# Mutating a minibinder against Nicotiana attenuata R1A-6

Target, putative late blight resistance protein-like R1A-6 (possibly one domain): MDGFEDFTYPLNLKKLTLACLELPWSRILTISRLSNLEVLKLEGNAFRGRQWDVKDGEFPNLKVLKLKDLRISEWTASDDSYPSLQKVLVQWCWNLEEIPESFGSKCTMQMIEVRSCRYSVVNAALKIKETQIEEMGNSEFKVIICK

Starting binder, 94 residues: DEEAEEELRKVAEQLVEQFKKQGFNVVEQELEIDVDDDDDDDEKVRASLYILLSSSKHPLALRIYYDPSDDGSDLSISLTSSPPFYAILRPRRQ

In silico complex, binder last:
Amino acid sequence: MDGFEDFTYPLNLKKLTLACLELPWSRILTISRLSNLEVLKLEGNAFRGRQWDVKDGEFPNLKVLKLKDLRISEWTASDDSYPSLQKVLVQWCWNLEEIPESFGSKCTMQMIEVRSCRYSVVNAALKIKETQIEEMGNSEFKVIICK
Amino acid sequence: DEEAEEELRKVAEQLVEQFKKQGFNVVEQELEIDVDDDDDDDEKVRASLYILLSSSKHPLALRIYYDPSDDGSDLSISLTSSPPFYAILRPRRQ
Repeated sequence: MDGFEDFTYPLNLKKLTLACLELPWSRILTISRLSNLEVLKLEGNAFRGRQWDVKDGEFPNLKVLKLKDLRISEWTASDDSYPSLQKVLVQWCWNLEEIPESFGSKCTMQMIEVRSCRYSVVNAALKIKETQIEEMGNSEFKVIICK
Repeated sequence: DEEAEEELRKVAEQLVEQFKKQGFNVVEQELEIDVDDDDDDDEKVRASLYILLSSSKHPLALRIYYDPSDDGSDLSISLTSSPPFYAILRPRRQ
């Protein structure tokens, strides 16, 4: 589904779920600029492509991110992206190798859930937990691993 | 309430006009007011507007609703092009 580059979401949008759209990742910019967006759920190959690179200033108020059944293999994020991010859920992302290491130093983070992903993703989440507890002092940080 | 319903319709008009520019036409539109008899009502939304659109090749289903929150309501949108199912849009009626 092409052509979303001119598409405009309501500016007061707080929650967005996109599923089965097969958009190119370049179209994420119409969403990552929404300053009031707090919850984003991407499901069922909502975006196509193996790489998602999140840059400075993207998702300024996003608190909850859920990735379900996407085909990404590389997910990277700058230190200044997702400045308000609290909860991350990654489910059935069979090709994903890692979770951005920058989440380990993000003071807003509260939890990561990993369900039915590669063990490398499980290990990445556990490493992030170690960083959150030992370097950030966030002893309440939780990682939930599900089959 | 009638004010939330009117706001949903205004948001829907804005989004539908954008999809019409891309070759979609509205096939069906349904307003659902949450009047279920469920014992656990704490998570019910007050109103949802469901819109089914179609183009020459692809359906597009849209749900616009206000999600309950401490602030009274949060504007929420769900969008899918999966032709066989509305499961993402209406999980509780499956």

The site lay at the target's N-terminal end. The binder's fourth strand paired with target K14 to A19, helix 1 covered target G3, F4, F7 and T8, and acidic loop residues met target K14 and K15. All structures and outcomes here were computed, with nothing measured in a lab.

## L79->I

Binder L79, in strand 4, touched target F4, L18 and L21. Predicted binding was stronger with isoleucine, and this variant became the parent. The residue kept the same partners, so its contacts did not explain the gain, though β-branched side chains generally suit strands.

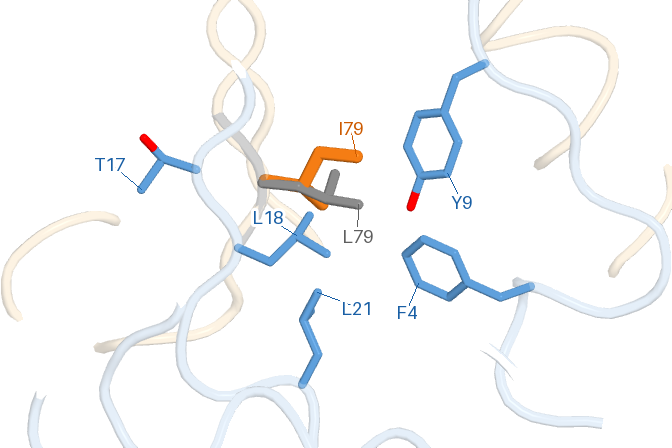
L79->I near target F4, L18 and L21, with the old side chain gray, the new one orange and target residues blue. Throughout, dashed lines are the polar contacts of just the one model drawn; the text follows the consensus of the predictions, so the two can differ.

## F24->L/D67->T/L75->K/I79->E

In the parent, F24 touched target G3, D67 paired with target K15, and L75 and I79 covered hydrophobic target residues including L13 and L18. The predicted effect was strongly negative. No reliable binding arrangement emerged, plausibly because two charges landed on nonpolar surface.

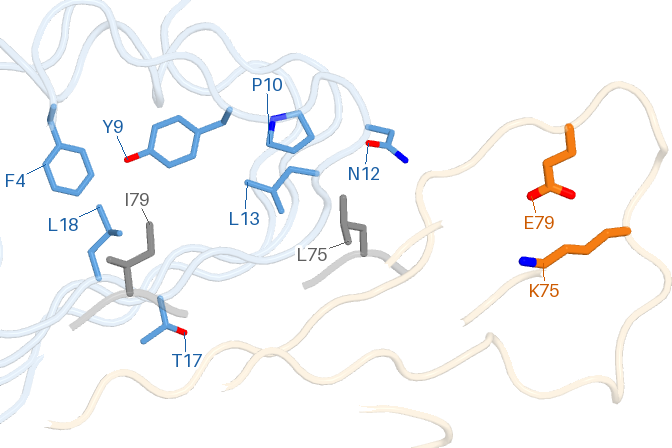
I79->E and L75->K laid onto the earlier pose, near target F4, P10, L13 and L18.

## D67->S/D74->S/I77->T/S82->Y

Binder D67 and D74 formed salt bridges with target K15 and K14, I77 contacted target P10, L13 and L16, and S82 met target C20. Predicted binding was much weaker. Both bridges vanished, T77 lost target P10, and Y82 found no stable partner. Electrostatics and packing probably both suffered.

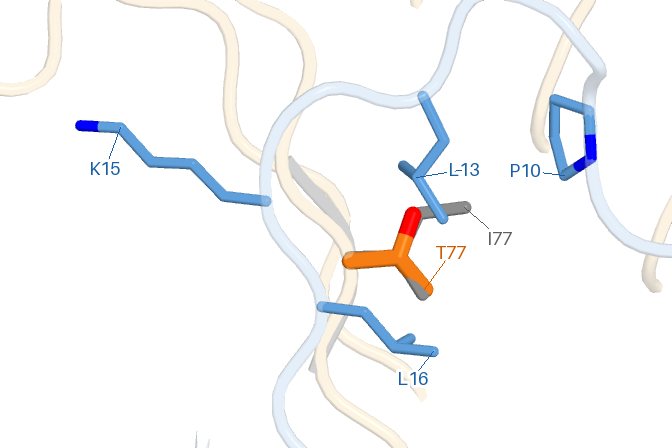
I77->T beside target P10, L13 and L16.

## V11->L/F19->L/I77->A/T80->E

Binder V11 grazed target P10, F19 covered target G3, F4 and F7, I77 sat against target L13 and its neighbors, and T80 hydrogen-bonded to target A19. The set was predicted to be harmful. L11 reached target P10, but L19 kept only target F7, A77's side chain kept only target L13, and E80 lost the hydrogen bond. The smaller side chains at 19 and 77 likely left gaps.

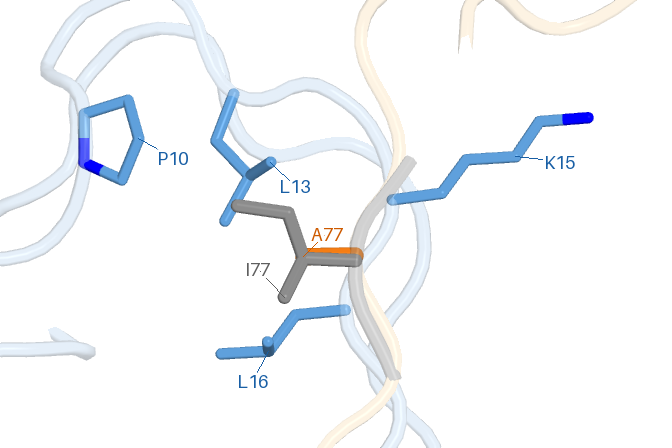
I77->A with target P10, L13 and L16.

## S81->R

Binder S81, just beyond strand 4, hydrogen-bonded to the backbone of target C20. Arginine was predicted to be harmless but no better, and was not kept. It bonded to the backbone of target A19 and L21 and leaned on the latter, apparently an even trade.

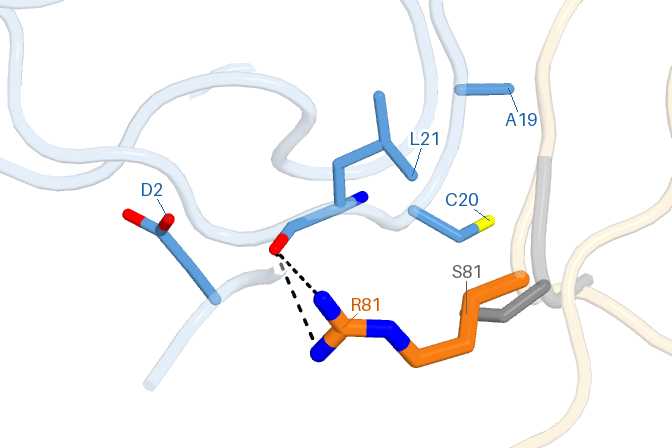
S81->R near target A19, C20 and L21.

## L75->Q

Binder L75 rested on target P10 and L13, with backbone bonds to target K14 and K15. Glutamine made predicted binding far weaker. The model could not place the binder reliably, suggesting that this end of the strand needed a hydrophobic anchor.

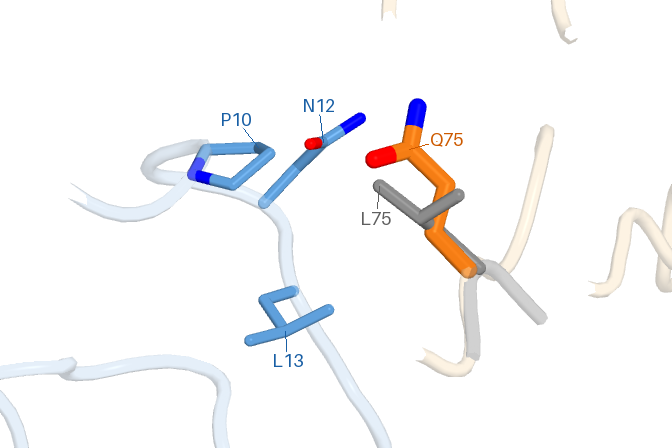
L75->Q beside target P10, N12 and L13.

## L60->E

Binder L60, in strand 3, only brushed target F4 and L21. The mutation was predicted to be very harmful. No dependable complex formed in the model. A charge here may have disturbed the binder's core or the adjoining hydrophobic interface.

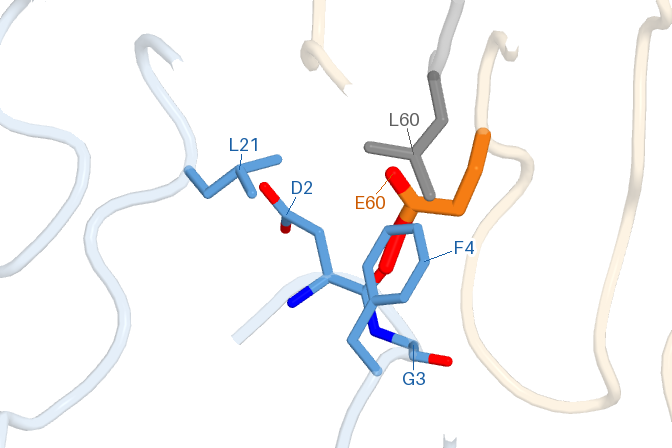
L60->E near target F4 and L21.

## Q22->F/D67->P/L75->I/I79->V

Binder Q22 hydrogen-bonded to the backbone of target E5, D67 paired with target K15, and L75 and I79 had partners including target P10 and F4, respectively. Predicted binding fell sharply. The hydrogen bond and salt bridge went, I75 lost target P10, and V79 fell short of target F4. Any of these losses could have mattered.

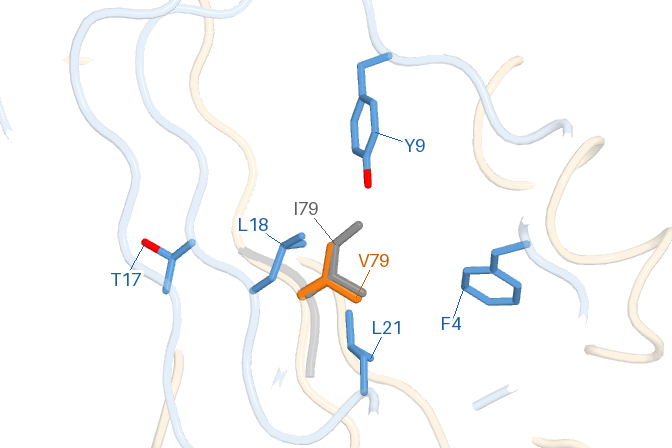
I79->V with target F4, L18 and L21.

## Q22->N/K57->S/L75->H/I77->E

Binder Q22 touched target G3 and E5, K57 skimmed target M1, and L75 and I77 shared target P10 and L13. The predicted effect was severely negative. The binder docked differently, with H75 against target L89 and E77 lacking a stable contact. Losing two hydrophobic side chains probably undid the strand pairing.

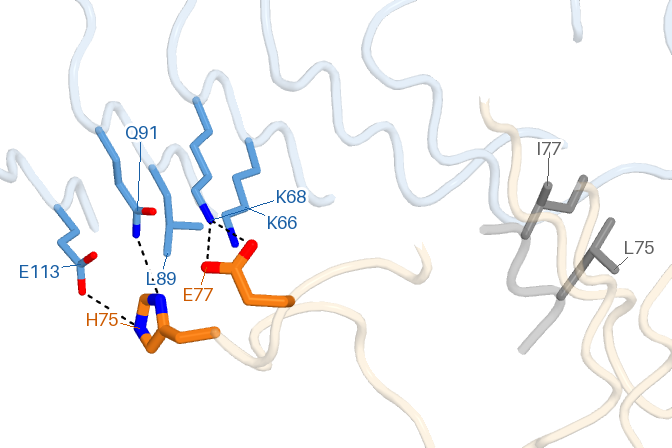
L75->H and I77->E, with the old binder laid onto the new pose, near target K66, K68, L89, Q91 and E113.

## I77->L

Binder I77 lay against target P10, L13 and L16. Predicted binding was essentially unchanged, so the parent stayed. Leucine held the backbone pairing and exchanged target P10 for Y9, suggesting that this spot accepted either shape of large aliphatic side chain.

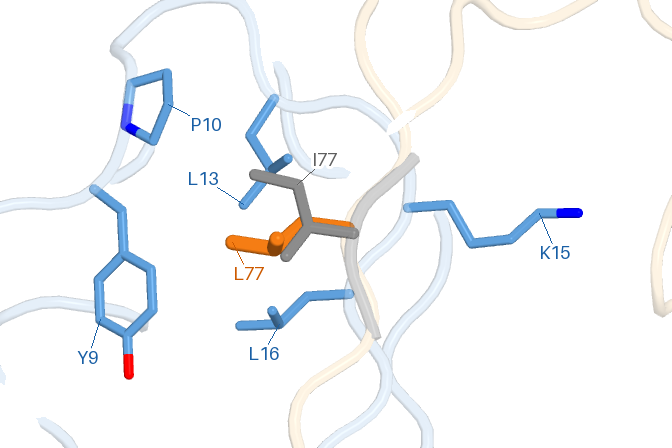
I77->L among target Y9, P10, L13 and L16.

## Q18->E/F19->M/D74->E/L75->F

Binder Q18 hydrogen-bonded to target T8, F19 covered target G3, F4 and F7, D74 paired with target K14, and L75 contacted target P10 and L13. Together these were predicted to be highly harmful. E18 lost its hydrogen bonds and M19 lost target G3. E74 bridged to target K15 but approached the like-charged target E38. F75 kept only backbone bonding to target K15, perhaps fitting poorly despite being hydrophobic.

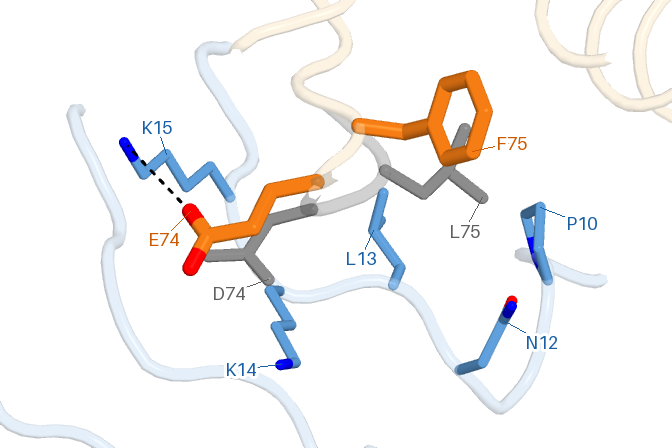
L75->F and D74->E near target P10, L13, K14 and K15.

## L15->F/D74->W/S76->V/S81->R

Binder L15 touched target F7, D74 paired with target K14, S76 lay against target K15, and S81 bonded to target C20. The predicted effect was positive, and all four mutations entered the parent. F15 spanned target F7, Y9 and P10, while W74 covered target N12, K14 and N36. V76 stayed on target K15, R81 reached target L21, and binder D67 gained a bridge to target K14. Broader aromatic packing may have helped, but only S81->R had been tested alone, with a neutral result.

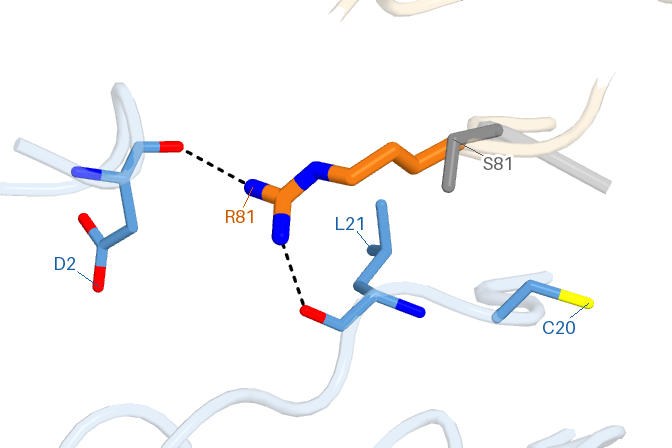
S81->R beside target D2, C20 and L21.

## F24->L

Binder F24, in a loop after helix 1, rested on target G3. With leucine, predicted binding was much weaker. L24 had no lasting target contact, and binder F19 also lost target G3. A flat ring may have been better at covering the glycine backbone and supporting nearby packing.

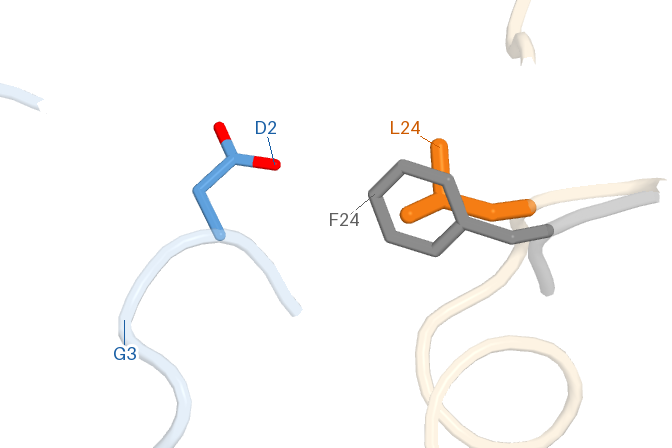
F24->L near target D2 and G3.

## L75->Q

In the current parent, L75 touched target P10, N12 and L13. The predicted effect was again strongly negative. Q75 merely grazed target L13, K14 and K15, without leucine's backbone bonds, and binder D67 lost target K14. Even beside W74, the strand pairing seemed to depend on this side chain.

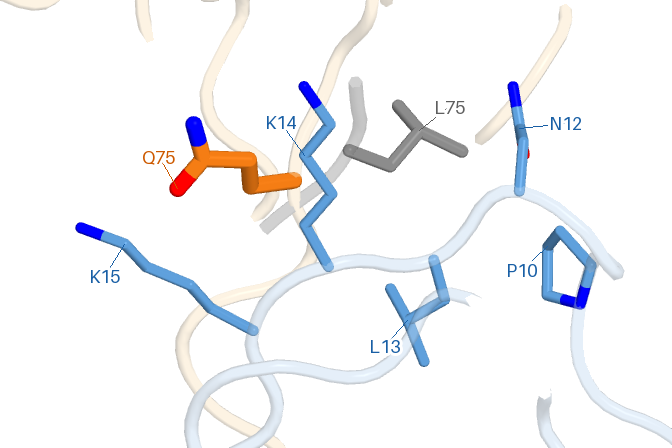
L75->Q with target P10, N12, L13, K14 and K15.

## F19->L/Q22->V/D67->Q/R81->M

Binder F19 covered target G3, F4 and F7, Q22 bonded to the backbone of target G3 and E5, D67 bridged target K14 and K15, and R81 touched target L21. Predicted binding dropped steeply. M81 added target M1, but L19 lost target G3, V22 could not form side-chain hydrogen bonds, and Q67 made no salt bridges. The losses presumably outweighed the new packing.

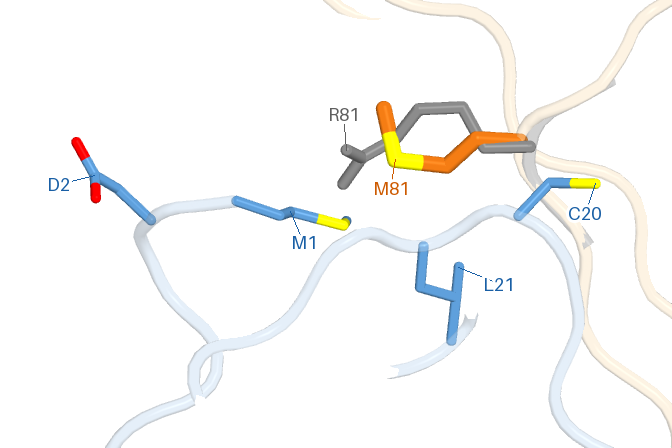
R81->M near target M1, C20 and L21.

## F15->M/D70->F/V76->L/I79->L

Binder F15 spanned target F7, Y9 and P10, D70 paired with target K14, V76 touched target K15, and I79 met target F4, L18 and L21. This variant was predicted to be very harmful. L76 kept its partner, but M15 lost target Y9, F70 lost the salt bridge, and L79 missed target L21. Leucine had reached that residue in the starting binder, so the surrounding changes probably contributed.

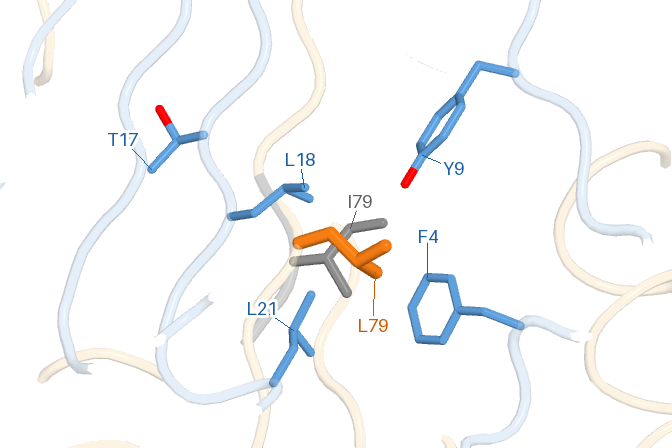
I79->L beside target F4, L18 and L21.

## L60->R

Binder L60 now sat against target F4. Arginine left predicted binding far weaker. R60 made no stable target contact, the binder shifted, and helix 1 lost contacts with target G3, T8 and Y9. Since both charges were damaging here, the position likely needed to stay nonpolar.

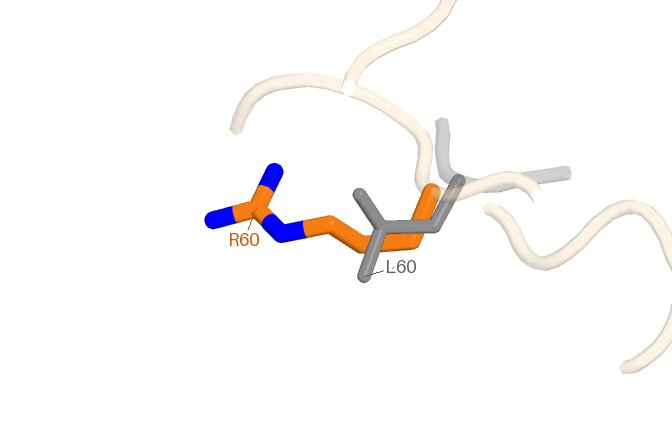
L60->R with the old binder laid onto the new pose and no target residue close enough to draw.

## The best design and what the target favored

The best design carried L15->F/D74->W/S76->V/L79->I/S81->R, and its confidently modelled interface gave stronger predicted binding than the start.

Final binder: DEEAEEELRKVAEQFVEQFKKQGFNVVEQELEIDVDDDDDDDEKVRASLYILLSSSKHPLALRIYYDPSDDGSWLVISITRSPPFYAILRPRRQ

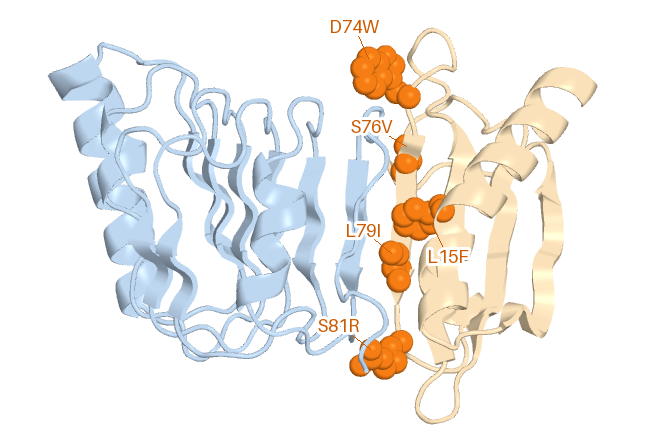
The whole final complex, with the target pale blue, the binder pale orange and side chains that differ from the start as orange spheres.

The predictions favored a binder strand paired with the target's edge and lined with large aliphatic side chains: leucine at 75 over target P10 and L13, isoleucine or leucine at 77 over target L13 and L16, and isoleucine at 79 against target F4, L18 and L21. They also favored binder L60 beside target F4 and binder F24 over target G3. Binder position 81 accepted serine or arginine.

Evidence from grouped mutations was less certain. It favored binder F15 and F19 over target F7, Q18 and Q22 for backbone hydrogen bonds, W74 over target N12 and K14, and aspartates at 67 and 70 facing the target's lysines.

The changes to avoid, by these predictions, were a charge at binder position 60, a polar residue at 75, loss of the ring at 24 and, more tentatively, small or charged side chains at 77 and 79.